# Minibinder variants against the bactofilin CcmA

This site on CcmA, a bactofilin-family protein from Ferrimonas, poses a mixed chemical problem. Exposed backbone needs hydrogen-bond partners, while hydrophobic side chains lie close to charged ones, so a binder has to cover the former and accommodate the latter.

Target sequence: MFGKTKKSRAGLTYFAQSTRLEGSLHVEGDCVVDGHIIGELTATGLIVVESAGTIEGQVTAEQVQVEGKITGNLECQRLTIAASGTVEGEIVTDKIEIFNGGQFIGSRVKDKPKLLENKQPELEIACSKAS

Starting binder, 94 residues: SERTIKVLGNTLRVRPLPPSKNGYPSWSYRGRVPDNPNKVIKKIFDAQEEILKEGEEIKVQINFKDGGLLDVKPVATSEEALEKLERKLKRLSQ

Folding the sequences together gives this model.
């Protein structure tokens, strides 16, 4: 295996069923989760949570397809909950589809919520002004 | 109280649920939506978002089962928020 593929800037990352990860991950490209992730997962493309896969925490991607389970906060452009899928928590997405058998529990908003601990910031804008 | 409503032409039976352990009111909306289930689901989410923007707290549980059976269980901090949701769902537009 040469392994020097410099042109591959986006790829597929796979977390197999035996994967158990706690932490923050940033994935360039697409991601398939068949294991268990606790924390934060960000992908620049598509995240697919397979039927055995679980994510607990925060998920960010362009698109998310769920056959397994996501609990927590989810931000994407398009969410699909498949027949075996469950999503529980706070969702920011432009489009959501739930297929026959799928489950959603929680709240959806179209606008990105401020992060927790956020201060409403009349002052943030003022501080960026040149004086 | 038990009643029926129409959401985009689909009939849903509405039933109050026992209060949660925290005393939050919840209702159940249940019925078959064979032709346009994702449009009904979108309307539920849009109504929820409007209520959230008004400063009320409301969550929904949505189960979509075989045969087009839709089961929606909103839970809110007040019955007034649940009534607002139902009023928004019953609108013919959208």
């Amino acid at each position: 295996m040469f392994g020097k593929t410099k042109k591959s800037r986006a790829g597929l990352t796979y977390f197999a069923q035996s994967t158990r990860l706690e932490g923050s991950l940033h994935v360039e490209g697409d991601c398939v989760v068949d294991g268990h992730i606790i924390g934060e997962l960000t992908a620049t493309g598509l995240i697919v949570v397979e039927s055995a896969g679980t994510i607990e925490g925060q998920v960010t991607a362009e698109q998310v397809q769920v056959e397994g389970k996501i609990t927590g906060n989810l931000e994407c452009q398009r969410l699909t909950i498949a027949a075996s899928g469950t999503v529980e928590g706070e969702i920011v997405t432009d489009k959501i589809e739930i297929f026959n058998g799928g489950q959603f529990i929680g709240s959806r908003v179209k606008d990105k919520p401020k992060l927790l601990e956020n201060k409403q910031p009349e002052l943030e804008i003022a501080c960026s002004k040149a004086s | 109280s038990e009643r029926t409503i129409k959401v985009l032409g689909n009939t849903l039976r509405v039933r109050p649920l026992p209060p949660s352990k925290n005393g939050y009111p919840s209702w159940s909306y249940r019925g078959r939506v064979p032709d346009n289930p994702n449009k009904v689901i979108k309307k539920i989410f849009d109504a929820q978002e409007e209520i959230l923007k008004e400063g009320e707290e409301i969550k929904v549980q949505i189960n979509f089962k075989d045969g087009g059976l839709l089961d929606v269980k909103p839970v809110a901090t007040s019955e007034e928020a649940l009534e607002k949701l139902e009023r928004k769902l019953k609108r013919l537009s959208q």

All structures and binding changes here come from computational prediction, not laboratory measurement.

The binder's strand 4 pairs with target backbone between Gly101 and Gly106, and its helix 1 lies across target residues from Ile96 to Lys110. Each mutant is made from, and compared with, the best design so far, called the parent.

## 1. Ile41Glu

The predicted consequence of Ile41Glu is weakened binding. In the parent, Ile41 of helix 1 rests against target Ile98, whereas the mutant cannot be placed reliably on the target. A carboxylate is probably a poor partner for that hydrocarbon side chain. Ile41 stays.

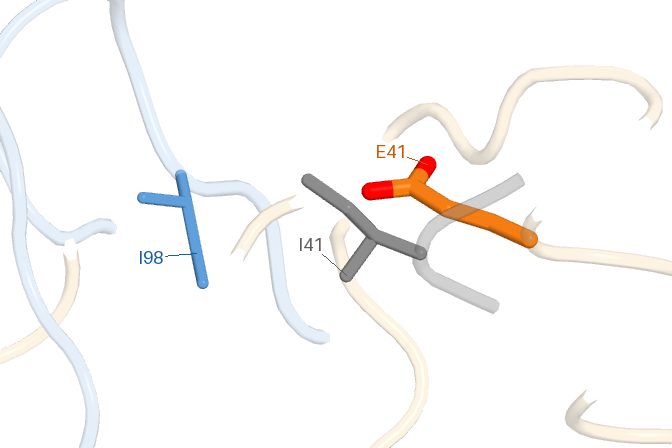
Ile41Glu laid onto the parent's pose beside target Ile98, with the old side chain gray, the new one orange and the target residue blue. The close-ups each come from a single predicted structure, whose polar contacts are dashed; the description keeps to bonds found in a majority of the models.

## 2. Thr77Pro

The Thr77Pro change greatly helps predicted binding. Neither residue makes a lasting target contact from this binder loop. Elsewhere, hydrogen bonds are lost from binder Gln48 and Ile58 to target Ser107, and from binder Asn63 to target Gln103. The contacts do not explain the gain, though proline may stiffen the loop. This mutant becomes the parent.

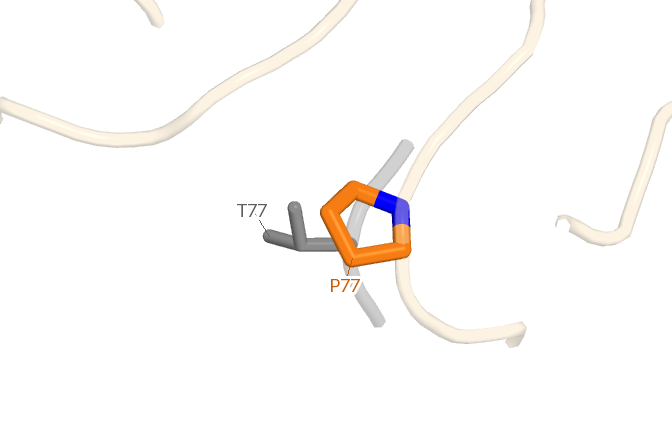
Thr77Pro, with no target residue near enough to draw.

## 3. Gln48Leu/Val60Arg

Gln48Leu/Val60Arg is expected to make the design bind far worse. The parent's Gln48, on helix 1, touches target Ser107 and hydrogen-bonds to the backbone of Gly106 and Arg108. Its Val60, on strand 4, meets target Phe104 and pairs with Gly106. The mutant has no dependable bound model. Leucine removes the bonding amide and arginine brings charge to an aromatic contact, so either could be responsible. Neither is kept.

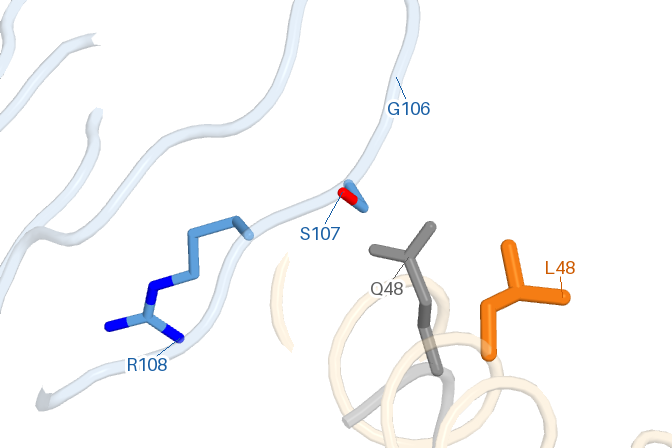
Gln48Leu superimposed on the parent's pose, with target Gly106, Ser107 and Arg108.

## 4. Ile62Met

With Ile62Met, the binder falls far short of the parent in predicted binding. Ile62, on strand 4, contacts target Ile98 and Phe104 and pairs with the Phe104 backbone. With methionine, the binding arrangement becomes uncertain. Both residues are hydrophobic, which suggests that isoleucine's branched shape and preference for strands matter. Ile62 is retained.

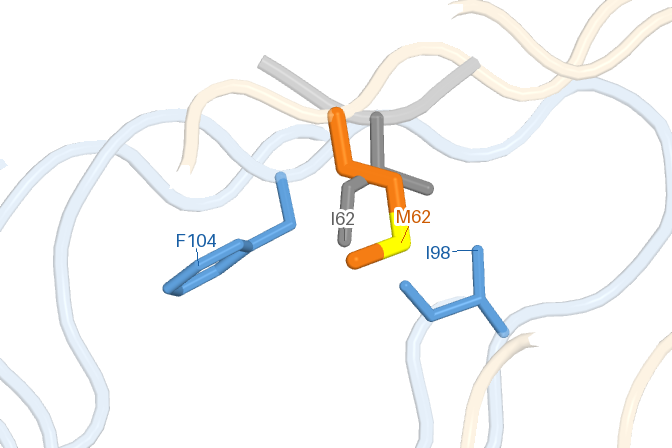
Ile62Met with target Ile98 and Phe104.

## 5. Ile41Val

For the Ile41Val mutant, modelled binding is weaker than the parent's. Isoleucine sits against target Ile98, while the shorter valine only grazes it. Together with the glutamate result, this suggests that the helix position needs both nonpolar character and sufficient reach. The parent stands.

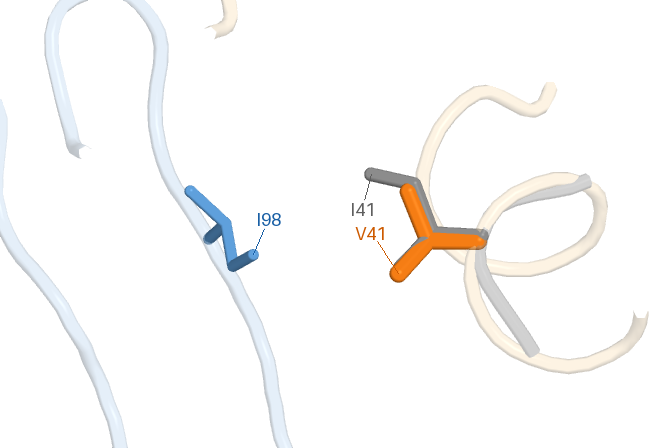
Ile41Val beside target Ile98.

## 6. Phe45Trp

The computed consequence of Phe45Trp is greatly weakened binding. Phe45, on helix 1, nestles among target Ile96, Phe104 and Arg108, but no convincing complex emerges with tryptophan. The larger ring system may not fit this space. Phe45 stays.

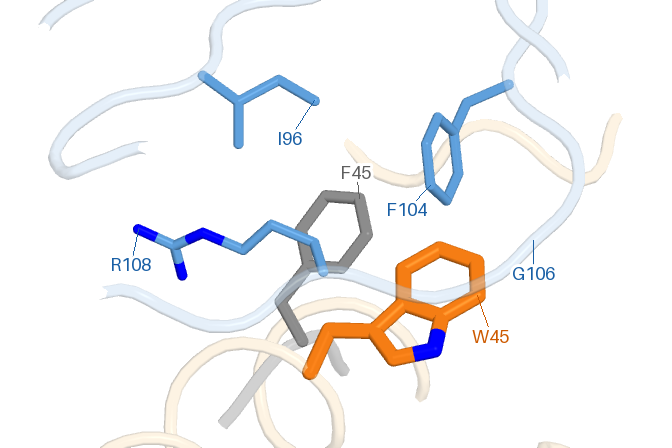
Phe45Trp overlaid on the parent's pose, with target Ile96, Phe104, Gly106 and Arg108.

## 7. Asn38Tyr/Lys59Val

The Asn38Tyr/Lys59Val changes severely hurt predicted binding. Asn38, on helix 1, touches target Glu97 and hydrogen-bonds to the Ile98 backbone, while Lys59, on strand 4, lies against target Gly106. The mutant's placement is unresolved. Losing the compact amide is a plausible cause, but the two effects cannot be separated. Both changes are dropped.

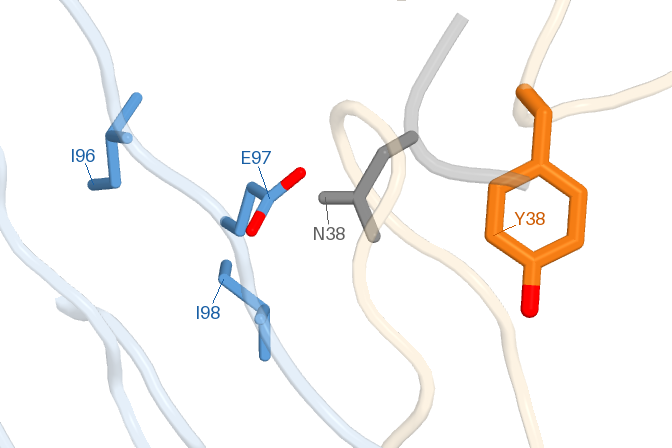
Asn38Tyr laid onto the parent's pose, with target Ile96, Glu97 and Ile98.

## 8. Glu49Leu

Glu49Leu is predicted to make the design bind much worse. From helix 1, Glu49 leans on target Val109 and hydrogen-bonds to the backbone of Lys110. The mutant yields no trustworthy pose. Leucine cannot accept that hydrogen bond, which may account for the loss. Glu49 remains.

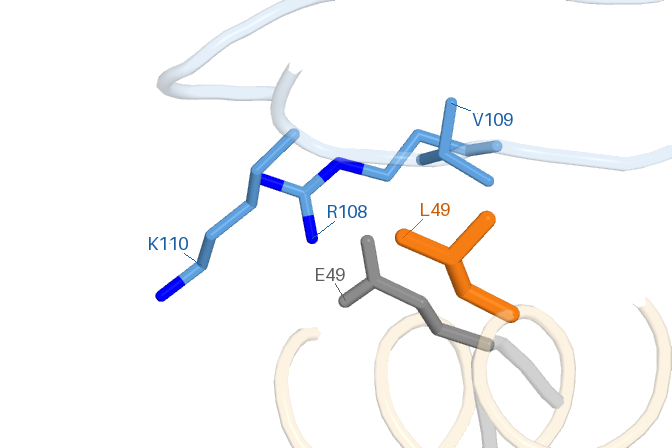
Glu49Leu superimposed on the parent's pose, with target Arg108, Val109 and Lys110.

## 9. Phe45Glu

With Phe45Glu, the binder underperforms the parent by a wide margin in computed binding. The ring that meets target Ile96, Phe104 and Arg108 is gone, and no reliable interface is modelled. Any attraction to Arg108 is probably outweighed by lost packing and by charge beside hydrophobic residues. The parent is unchanged.

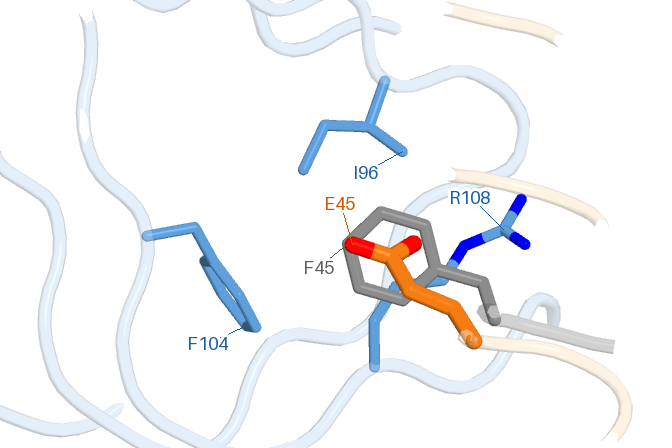
Phe45Glu overlaid on the parent's pose, with target Ile96, Phe104 and Arg108.

## 10. Ser20Asn/Lys42Gln

For the Ser20Asn/Lys42Gln mutant, predicted binding is stronger than the parent's. Binder loop position 20 has no persistent target contact before or after. On helix 1, Lys42 holds a positive charge near target Lys110, whereas neutral Gln42 just brushes target Arg108 and Lys110. Relief of repulsion is a reasonable inference, although neither change is tested alone. Both pass into the new parent.

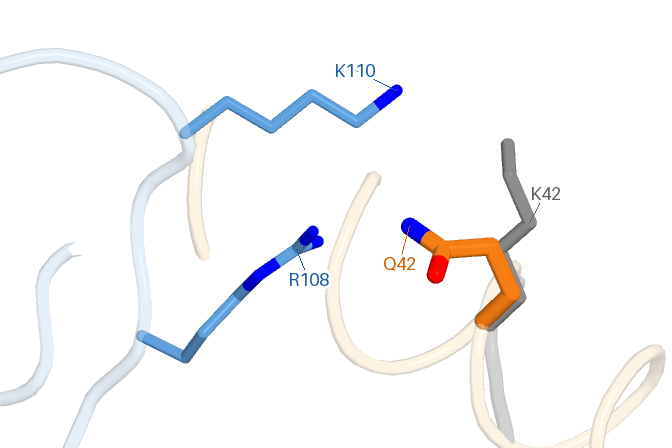
Lys42Gln with target Arg108 and Lys110.

## 11. Phe64Leu

The modelled consequence of Phe64Leu is strengthened binding. On strand 4, Phe64 contacts target Ile98, Phe99 and Asn100. Leucine gives up Phe99 but keeps the others, along with backbone pairing to target Gly101 and Gly102. No added contact explains the gain, though a smaller side chain may settle more easily against this turn. Leu64 is carried forward.

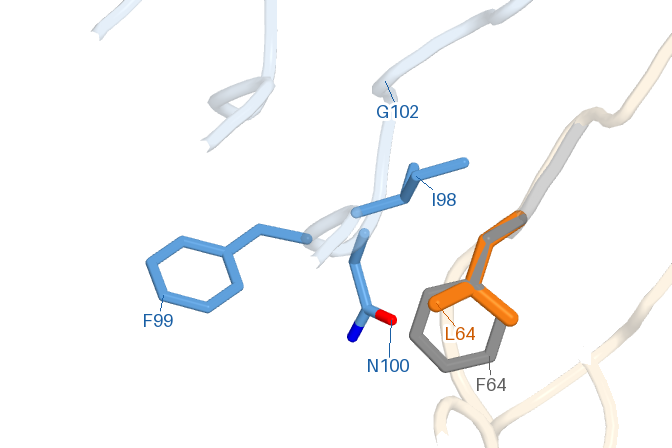
Phe64Leu with target Ile98, Phe99, Asn100 and Gly102.

## 12. Phe45Gln

The Phe45Gln change hurts predicted binding. Glutamine still touches target Arg108 but loses Ile96 and Phe104. Binder Asp46 gains salt bridges to target Arg108 and Lys110, and binder Asp66 gains a hydrogen bond to target Asn100. Meanwhile, binder Gln48 loses its bond to the Arg108 backbone, and binder Leu64 loses its Asn100 contact and Gly102 pairing. The new polar contacts apparently cannot make up for these losses, and Phe45 is kept.

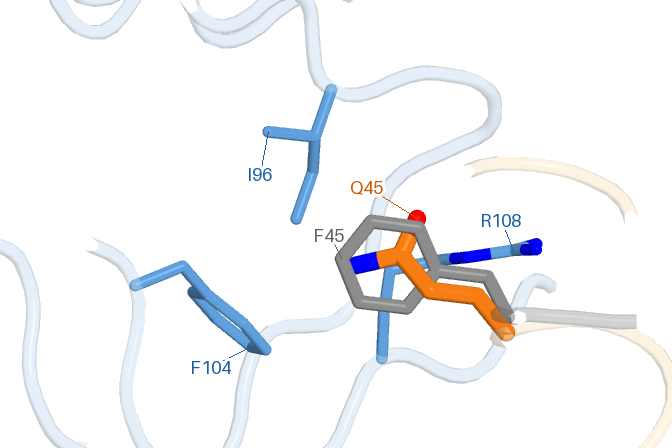
Phe45Gln with target Ile96, Phe104 and Arg108.

## 13. Glu49Asp

Glu49Asp is expected to make the design bind worse. Aspartate preserves the hydrogen bond to the backbone of target Lys110 but no longer rests on Val109. Read alongside the leucine mutant, this suggests that the position needs both a hydrogen-bond acceptor and glutamate's length. Glu49 stays.

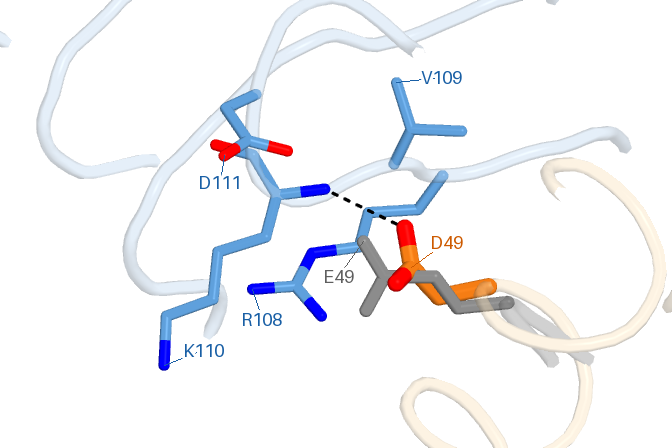
Glu49Asp with target Arg108, Val109, Lys110 and Asp111.

## 14. Lys65Asn

With Lys65Asn, the binder performs about like the parent in predicted binding. Either residue at this strand 4 position only skims target Asn100 and Gly101, so the side chain probably contributes little. The change is not adopted.

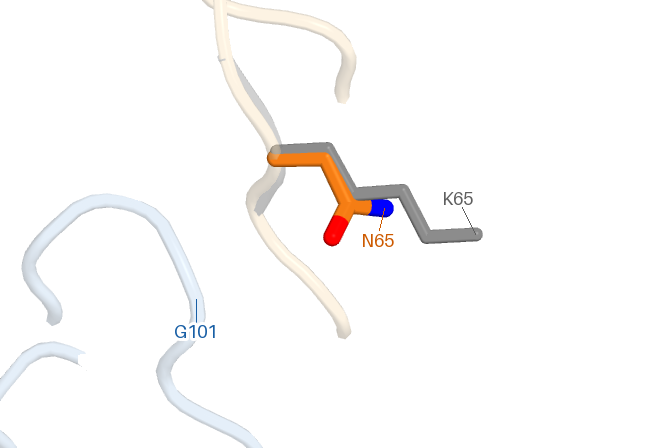
Lys65Asn beside target Gly101.

## 15. Leu64Gln

For the Leu64Gln mutant, computed binding is roughly on par with the parent's. Glutamine trades packing against target Ile98 for a hydrogen bond to its backbone, touches Phe99 as well as Asn100, and keeps the pairing with Gly101 and Gly102. Binder Asp66 gains hydrogen bonds to target Asn100, while binder Ile62 loses its packing against target Phe104. The gains and losses appear to cancel, and Leu64 remains.

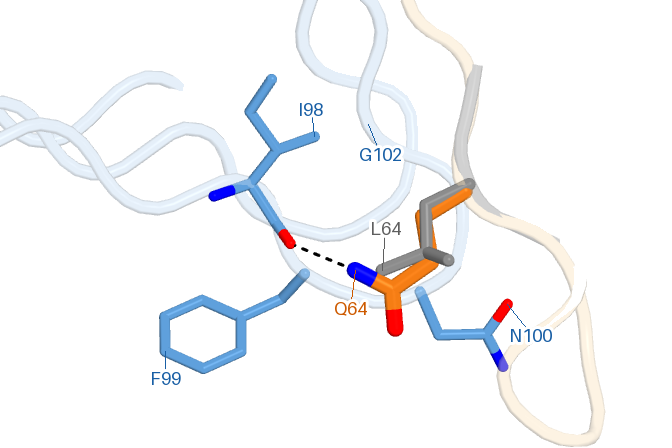
Leu64Gln with target Ile98, Phe99, Asn100 and Gly102.

## 16. Leu52Tyr

The predicted consequence of Leu52Tyr is sharply weakened binding. Leu52, on helix 1, makes only glancing contact with target Ser107, Arg108 and Val109, while tyrosine settles against Val109. That closer contact does not explain the loss, though the bulkier ring may be hard to accommodate. The change is discarded.

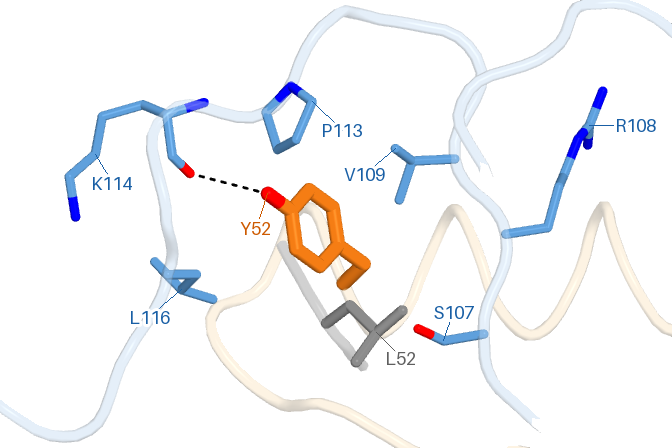
Leu52Tyr with target Ser107, Arg108, Val109, Pro113, Lys114 and Leu116.

## The resulting design and what the target wants

The best design is Ser20Asn/Lys42Gln/Phe64Leu/Thr77Pro. It is predicted to bind far better than the start, and its interface is modelled with confidence.

Final sequence: SERTIKVLGNTLRVRPLPPNKNGYPSWSYRGRVPDNPNKVIQKIFDAQEEILKEGEEIKVQINLKDGGLLDVKPVAPSEEALEKLERKLKRLSQ

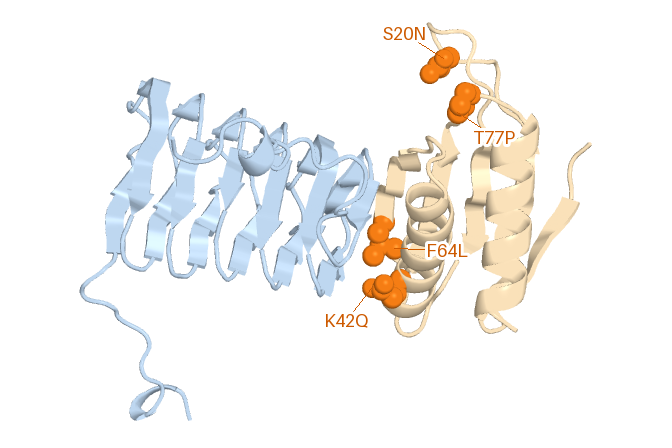
The whole final complex, with the target pale blue, the binder pale orange and side chains that differ from the start as orange spheres.

The predictions favor a binder strand whose positions 60, 62 and 64 pair with the target backbone, beside hydrophobic side chains that cover target Ile96, Ile98 and Phe104. Shape appears to matter: isoleucine is preferred at binder positions 41 and 62, and phenylalanine at 45, with Val60 completing the patch. Position 64 accepts leucine or glutamine, and leucine fares better than phenylalanine.

Around this patch, the models favor polar side chains that reach target backbone: binder Glu49 and probably Asn38 and Gln48, though the latter two, like Val60, are changed only in double mutants. They also favor Pro77 outside the interface and, as a pair, Asn20 with a neutral Gln42 near target Lys110. They argue against acids at binder positions 41 and 45, shorter side chains at 41 and 49, and larger aromatic side chains at 45 and 52.